# A nanobody against a low molecular weight phosphotyrosine protein phosphatase

The target is a low molecular weight phosphotyrosine protein phosphatase from an insect (Endopterygota), possibly just one domain of it. The site combines a helical face, neighbouring strands and loops, and offers hydrophobic side chains alongside exposed backbone.

Target sequence: MPKTKGALFVCLGNICRSPIAEAVFQHLIKDRGISDQWRVDSAGLGGWHTGNLADSRARATLAQHNIQYDNRARQIDPQDFHDFDYIFGMDNNNISSLKREAPNNSKAKILLLGSFDPEGVGNPGRY

Starting nanobody: QVQLVESGGGLVQAGGSLRLSCAASGNLPSIYVMGWYRQTPGSQRELVATILMNLEGWAGNTNYVDSVKGRFTISGDNAKNTVYLQMSSLKPEDTAVYYCNLDLLDLRTGEAYNYWGQGTQVTVSS

A model of the two together, with the target as the first chain:
Amino acid sequence: MPKTKGALFVCLGNICRSPIAEAVFQHLIKDRGISDQWRVDSAGLGGWHTGNLADSRARATLAQHNIQYDNRARQIDPQDFHDFDYIFGMDNNNISSLKREAPNNSKAKILLLGSFDPEGVGNPGRY
Amino acid sequence: QVQLVESGGGLVQAGGSLRLSCAASGNLPSIYVMGWYRQTPGSQRELVATILMNLEGWAGNTNYVDSVKGRFTISGDNAKNTVYLQMSSLKPEDTAVYYCNLDLLDLRTGEAYNYWGQGTQVTVSS
Repeated sequence: MPKTKGALFVCLGNICRSPIAEAVFQHLIKDRGISDQWRVDSAGLGGWHTGNLADSRARATLAQHNIQYDNRARQIDPQDFHDFDYIFGMDNNNISSLKREAPNNSKAKILLLGSFDPEGVGNPGRY
Repeated sequence: QVQLVESGGGLVQAGGSLRLSCAASGNLPSIYVMGWYRQTPGSQRELVATILMNLEGWAGNTNYVDSVKGRFTISGDNAKNTVYLQMSSLKPEDTAVYYCNLDLLDLRTGEAYNYWGQGTQVTVSS
């Protein structure tokens, strides 16, 4: 009875931040036995790197976690806003751009992917 | 720093019901997994149920150990960062300390973090 859900991770170029988020989320849902309930992808706001592999540092980071990532960069398409339930931006500039590009009647919910500071307590010392 | 506060355990007769709650606090990322594990003396902690949580209120996915399917239901309130375990048709075999768990894989870095509650006793009398 569960429907598949779509998650799309978006940064500017689709070679660093969004490939990492895509791969790590895919790894998480696989480890939890729910990967067949998800469609996961990433894309860039710009098309400059279309067809290129992710940055070598991003691929090395993923390899440290035993994740091989061979997907090539692509630019976000208007159809993505109809195909994915959730589109995550990596910073506020991504969110602003996504909201400008989203069709008025698209299903996608545009969300900021939060960062995590395991030592943080609500940013009491931001120096 | 993530803290977990459990509640809802107690003594119940076989066939009865209990509802466990666990509230997470602290600086949480957009996506994380919460769940319940249980442990009897002398045994390893056993997975009971997990649910994928997020800060934006979208529905999470659930997973259960076979022995509780159809009897237990895990649910989440993403706005309160709270997970619930509705336990029904309880059996003496369900007697254990139940631990809340938050499992976080940072989607920006791939780093993993794991947090546990203090545990709440559930006792099912025959």

Numbering is sequential along each chain, not an antibody scheme. All structures and changes in binding here are predicted, and none is measured. Each candidate carries one swap in the binder and is compared with the reference, the best design so far.

## CDR1 and the middle of CDR3

With the starting design as reference, serine 30 to arginine gives a large predicted loss. This CDR1 serine hydrogen-bonds to the backbone of target Leu112 and Gly114 and rests against Leu113. The candidate has no reliable docked structure, perhaps because arginine is too long for such close bonding.

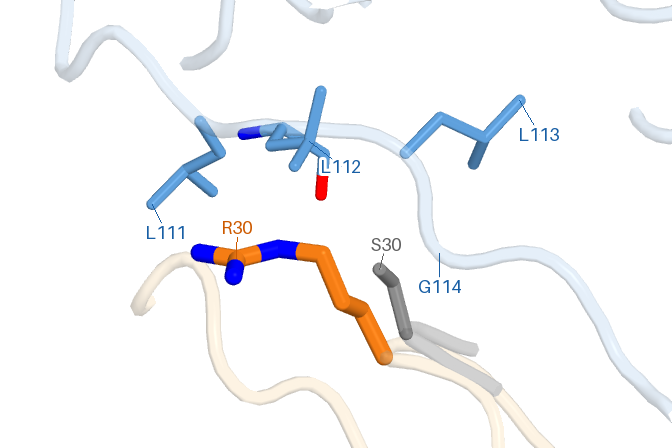
Serine 30 to arginine near target Leu111 to Gly114, with the old side chain gray, the new one orange and target residues blue. In every panel, a dashed line is a polar contact in that particular model; the text counts only contacts that most of the models share.

Serine 30 to glycine also makes a far poorer predicted binder, again with no dependable pose. Glycine can hardly crowd anything, so the two swaps together suggest that the serine hydroxyl matters.

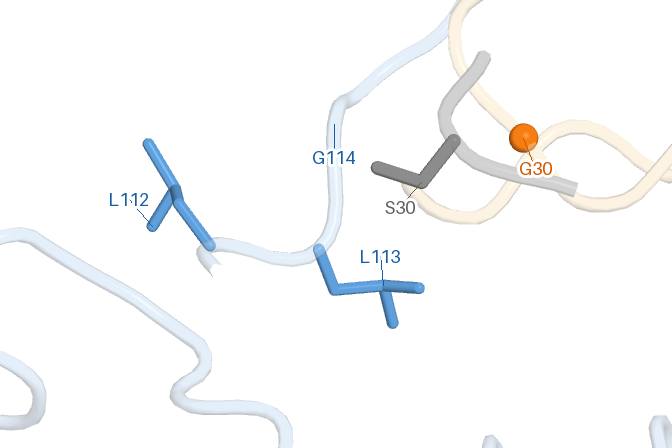
Serine 30 to glycine beside target Leu112, Leu113 and Gly114.

With glycine 110 to methionine, the nanobody is expected to bind much more loosely. The backbone of this CDR3 glycine hydrogen-bonds to target His65, whereas the candidate cannot be placed with confidence. A side chain may crowd the helix or restrict the loop's shape.

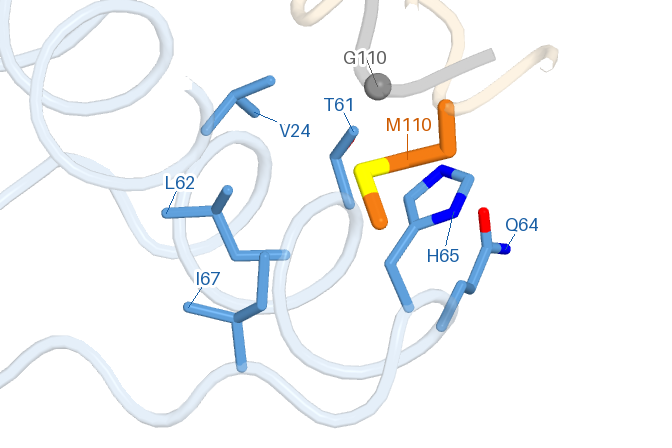
Glycine 110 to methionine near target Val24, Thr61, Leu62 and His65.

Aspartate 106 to glutamate sharply lowers predicted binding. This CDR3 aspartate only grazes target Val24 and Phe116, yet one extra methylene leaves the pose uncertain. The contacts do not explain it.

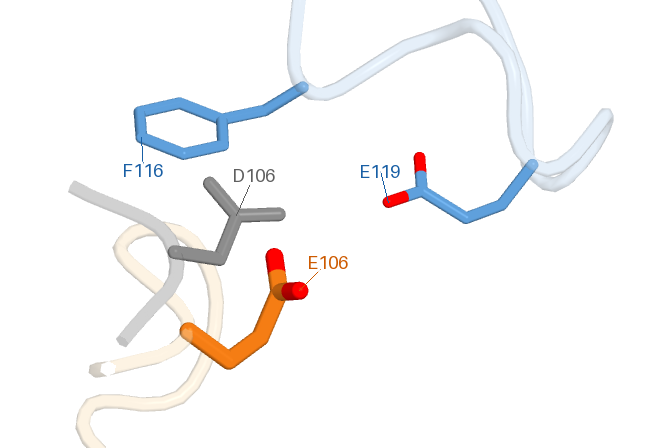
Aspartate 106 to glutamate with target Phe116 and Glu119.

## CDR2 and the base of CDR3

The glutamate 56 to glycine candidate is modelled as a far worse binder than the reference. The glutamate, in CDR2, lies against target Leu111, and without it no convincing complex emerges. That contact seems too modest an explanation, and glycine may also loosen the loop.

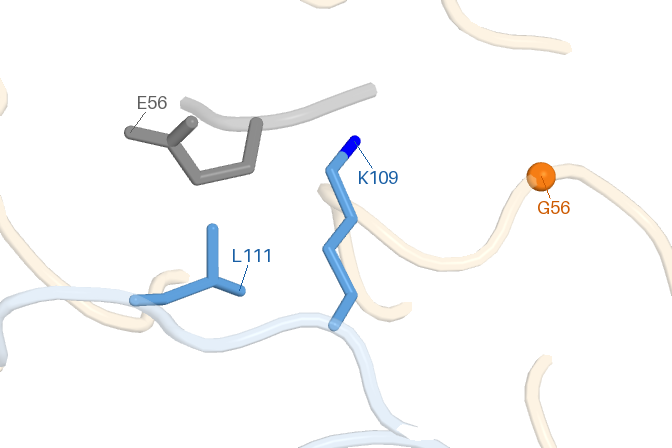
Glutamate 56 to glycine near target Lys109 and Leu111.

Aspartate 103 to tyrosine renders the binder stickier in the prediction. This CDR3 position trades a salt bridge with target Arg32 for packing against both Arg32 and Leu28. A ring can cover leucine and arginine's aliphatic stem, which plausibly outweighs the ion pair. Binder Gln1 loses its backbone bond to target Pro118, and binder Arg108 its packing on target Ser115. This candidate becomes the reference.

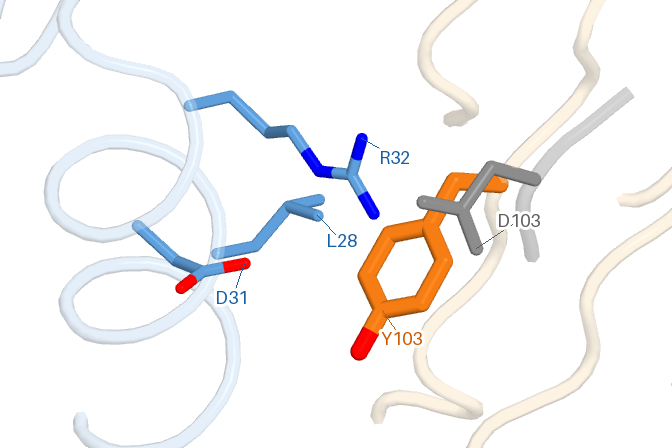
Aspartate 103 to tyrosine with target Leu28, Asp31 and Arg32.

Against the new reference, tryptophan 58 to glutamate is a predicted wash. The CDR2 indole leans on target Lys5, Trp38 and Tyr86, while glutamate holds no lasting contact. Binder Glu56 shifts from target Leu111 to Tyr86, and binder Arg108 regains target Ser115. Either these changes compensate or the indole contributes little. The tryptophan stays.

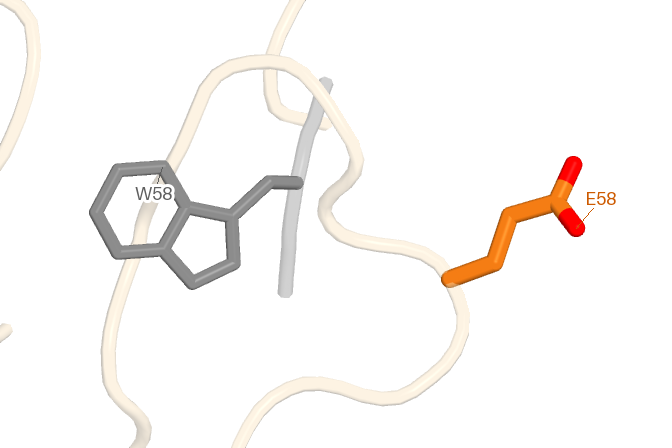
Tryptophan 58 to glutamate, with no target residue close enough to draw.

Leucine 104 to proline makes a much poorer predicted binder. The CDR3 leucine sits against target Phe116, and the proline candidate finds no trustworthy pose. Proline shortens the hydrophobic reach, removes an amide hydrogen and constrains the backbone, any of which could be responsible.

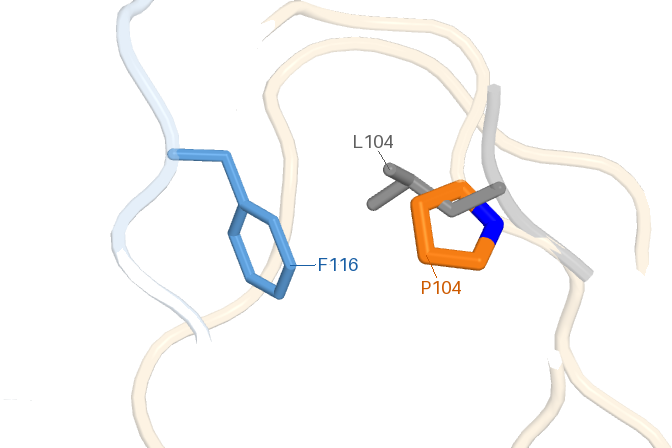
Leucine 104 to proline beside target Phe116.

With tryptophan 58 to tyrosine, the nanobody is expected to bind more tightly. The ring leaves target Trp38 and Tyr86 to lie along Lys3, Thr4 and Lys5, and its backbone hydrogen-bonds to target Asp36. Binder Leu55 now packs against target Phe25, Trp38 and Tyr86, while binder Glu56 leaves target Leu111. The gain probably comes from CDR2 resettling, with leucine taking over the aromatic patch. The reference now carries Tyr103 and Tyr58.

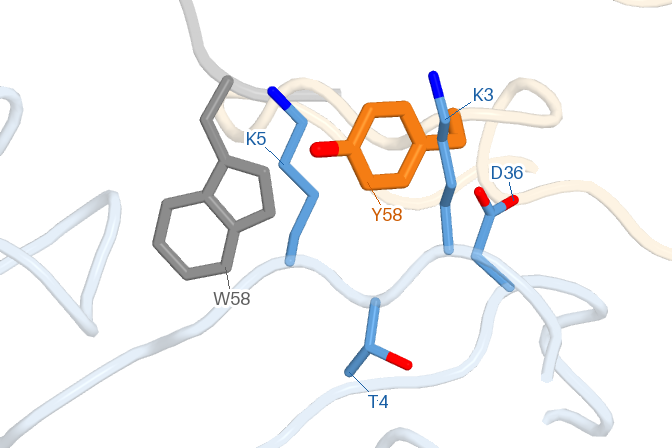
Tryptophan 58 to tyrosine with target Lys3, Thr4, Lys5 and Asp36.

## CDR3 along the target's loops

Arginine 108 to serine lowers predicted binding steeply. The arginine side chain hydrogen-bonds to the backbone of target Met90 and Leu113, and the candidate has no well-defined pose. Serine is presumably too short to span those carbonyls as a guanidinium group can.

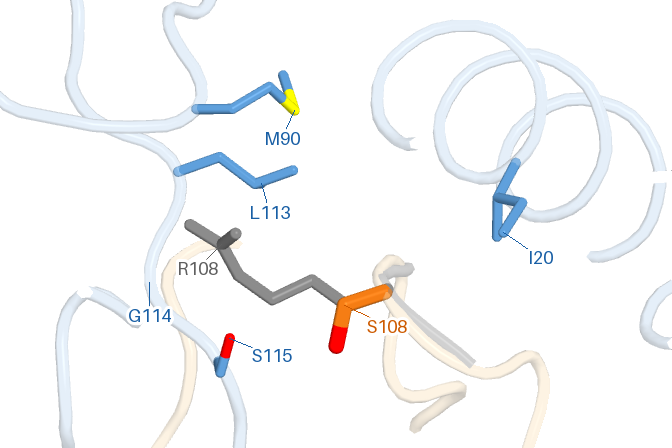
Arginine 108 to serine near target Met90, Leu113, Gly114 and Ser115.

The tyrosine 113 to glutamine candidate is computed to bind far worse than the reference. Tyrosine packs against target Phe116 and Pro118, both natural partners for a flat ring, whereas glutamine keeps no consistent contact. CDR2 shifts too: binder Tyr58 exchanges target Lys3 and Thr4 for Trp38, and binder Leu55 loses target Phe25. The ring may help seat the whole nanobody.

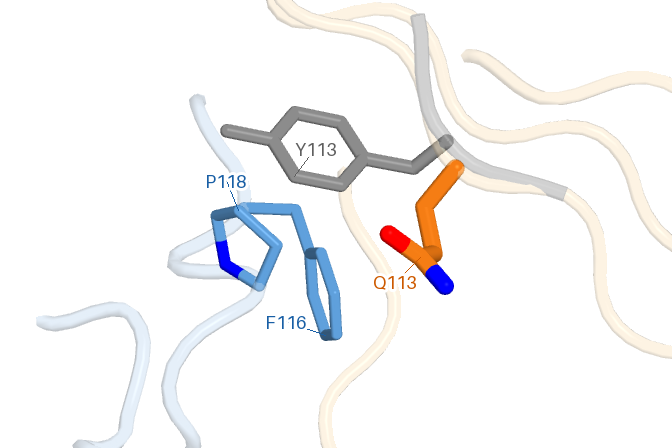
Tyrosine 113 to glutamine with target Phe116 and Pro118.

## The CDR2 and CDR3 loops

Tyrosine 58 to phenylalanine renders the binder less sticky in the model. The ring abandons target Lys3, Thr4 and Lys5 for Trp38, Tyr86 and Phe88, and the backbone bond to Asp36 goes. Binder Leu55 loses its aromatic partners, although binder Glu56 regains target Leu111 and binder Asn61 picks up target Gln37. Tyrosine's hydroxyl may favor the more polar location, leaving the patch to leucine.

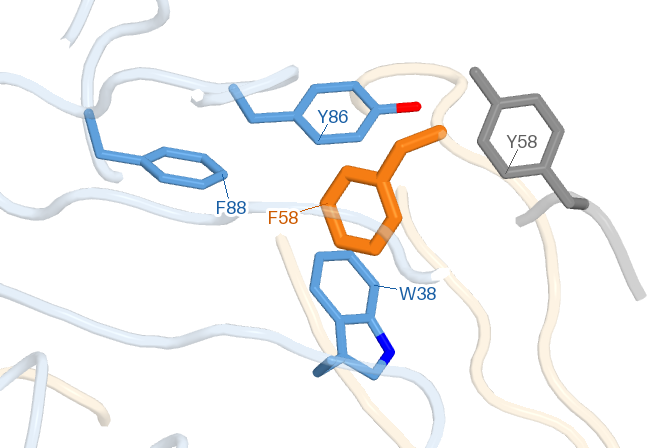
Tyrosine 58 to phenylalanine with target Trp38, Tyr86 and Phe88.

Alanine 59 to glycine gives a predicted loss. The alanine backbone in CDR2 hydrogen-bonds to target Asp36, but glycine keeps no firm contact. Binder Leu55, Glu56 and Tyr58 also let go of target Phe25, Tyr86 and Lys3, respectively, while binder Asn61 gains a bond to target Gln37. Glycine could make the same backbone bond, so added flexibility is the likelier cause.

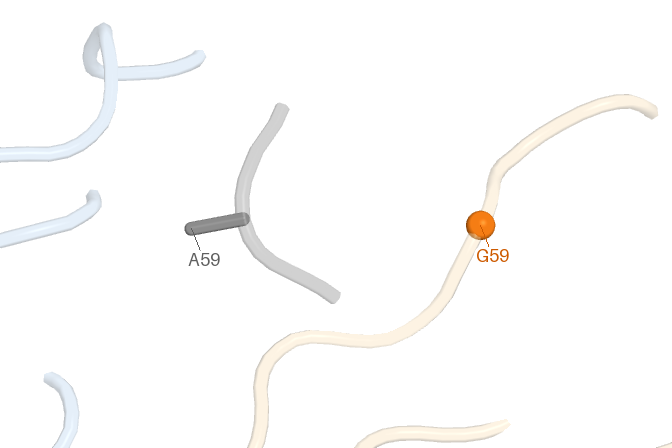
Alanine 59 to glycine, with no target residue close enough to draw.

Glycine 110 to leucine makes a far poorer predicted binder. Leucine keeps the backbone bond to target His65 and adds packing on Thr61, Leu62 and His65. New contacts also form elsewhere, including binder Tyr103 with target Asp31. However, binder Leu107 loses target Phe9 and Ala21, and binder Tyr58 loses target Thr4. As may happen with methionine, the bulk seems to displace CDR3, here at the cost of Leu107's fit.

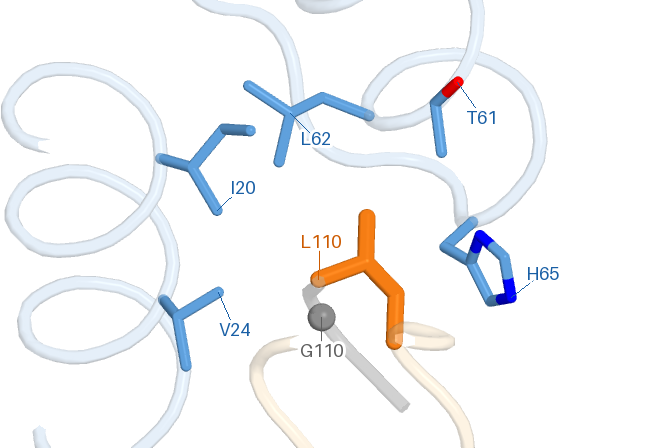
Glycine 110 to leucine with target Ile20, Val24, Thr61, Leu62 and His65.

With glycine 57 to methionine, the nanobody is expected to bind more loosely. This CDR2 glycine just brushes target Lys5, Asp36 and Trp38, and methionine finds no stable partner. Binder Leu55 loses target Phe25 and binder Tyr58 loses target Thr4, suggesting that glycine permits the loop's preferred turn.

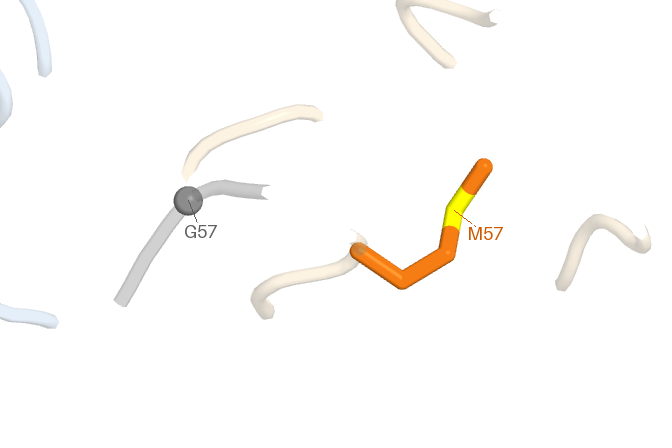
Glycine 57 to methionine, with no target residue close enough to draw.

Aspartate 106 to tyrosine greatly lowers predicted binding. The aspartate's slight contact with target Val24 and Phe116 gives way to an unreliable pose, as it does with glutamate. Both replacements are larger, so the aspartate may fit a tight space or support CDR3's shape, though the contacts cannot settle this.

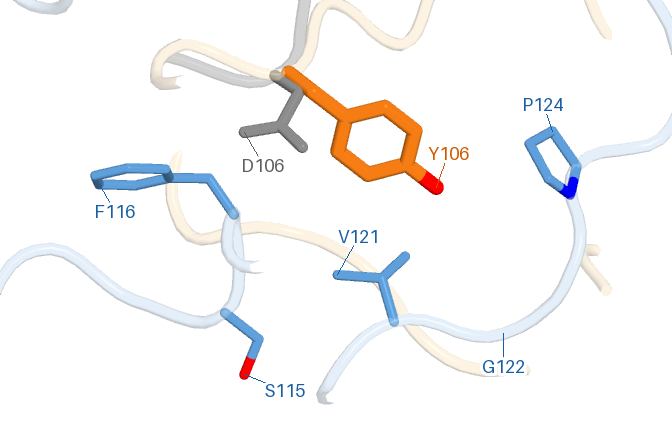
Aspartate 106 to tyrosine near target Ser115, Phe116, Val121 and Pro124.

## What this target wants

The best design combines aspartate 103 to tyrosine with tryptophan 58 to tyrosine. It has a confidently modelled interface and is predicted to bind far better than the start.

Final nanobody: QVQLVESGGGLVQAGGSLRLSCAASGNLPSIYVMGWYRQTPGSQRELVATILMNLEGYAGNTNYVDSVKGRFTISGDNAKNTVYLQMSSLKPEDTAVYYCNLYLLDLRTGEAYNYWGQGTQVTVSS

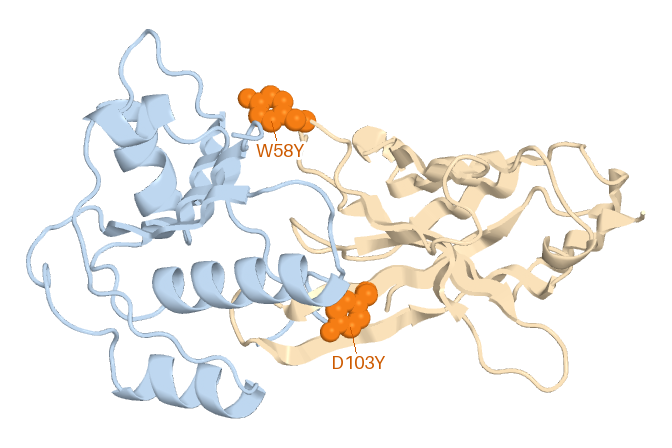
The final complex, with the target pale blue, the binder pale orange and the changed side chains as orange spheres.

The predictions favor hydrophobic coverage of the target's Val24, Phe25 and Leu28 face. Binder Ile31, Val33, Leu52, Leu105 and Leu107 supply it, though none is varied here. Tyrosine at binder 103 suits target Leu28 and Arg32 better than aspartate does, and target Phe116 is well served by binder Leu104 and the ring of Tyr113.

The target's exposed backbone appears to need well-placed donors, a short hydroxyl at binder 30 and a long arginine at 108. In CDR2, the models prefer tyrosine at 58, lying along target Lys3 to Lys5 while binder Leu55 covers the aromatic patch.

They disfavor bulk at binder Gly57, Asp106 and Gly110, glycine at 30, 56 or 59, and proline at 104. Extra contacts seem worth having only if the loops stay seated.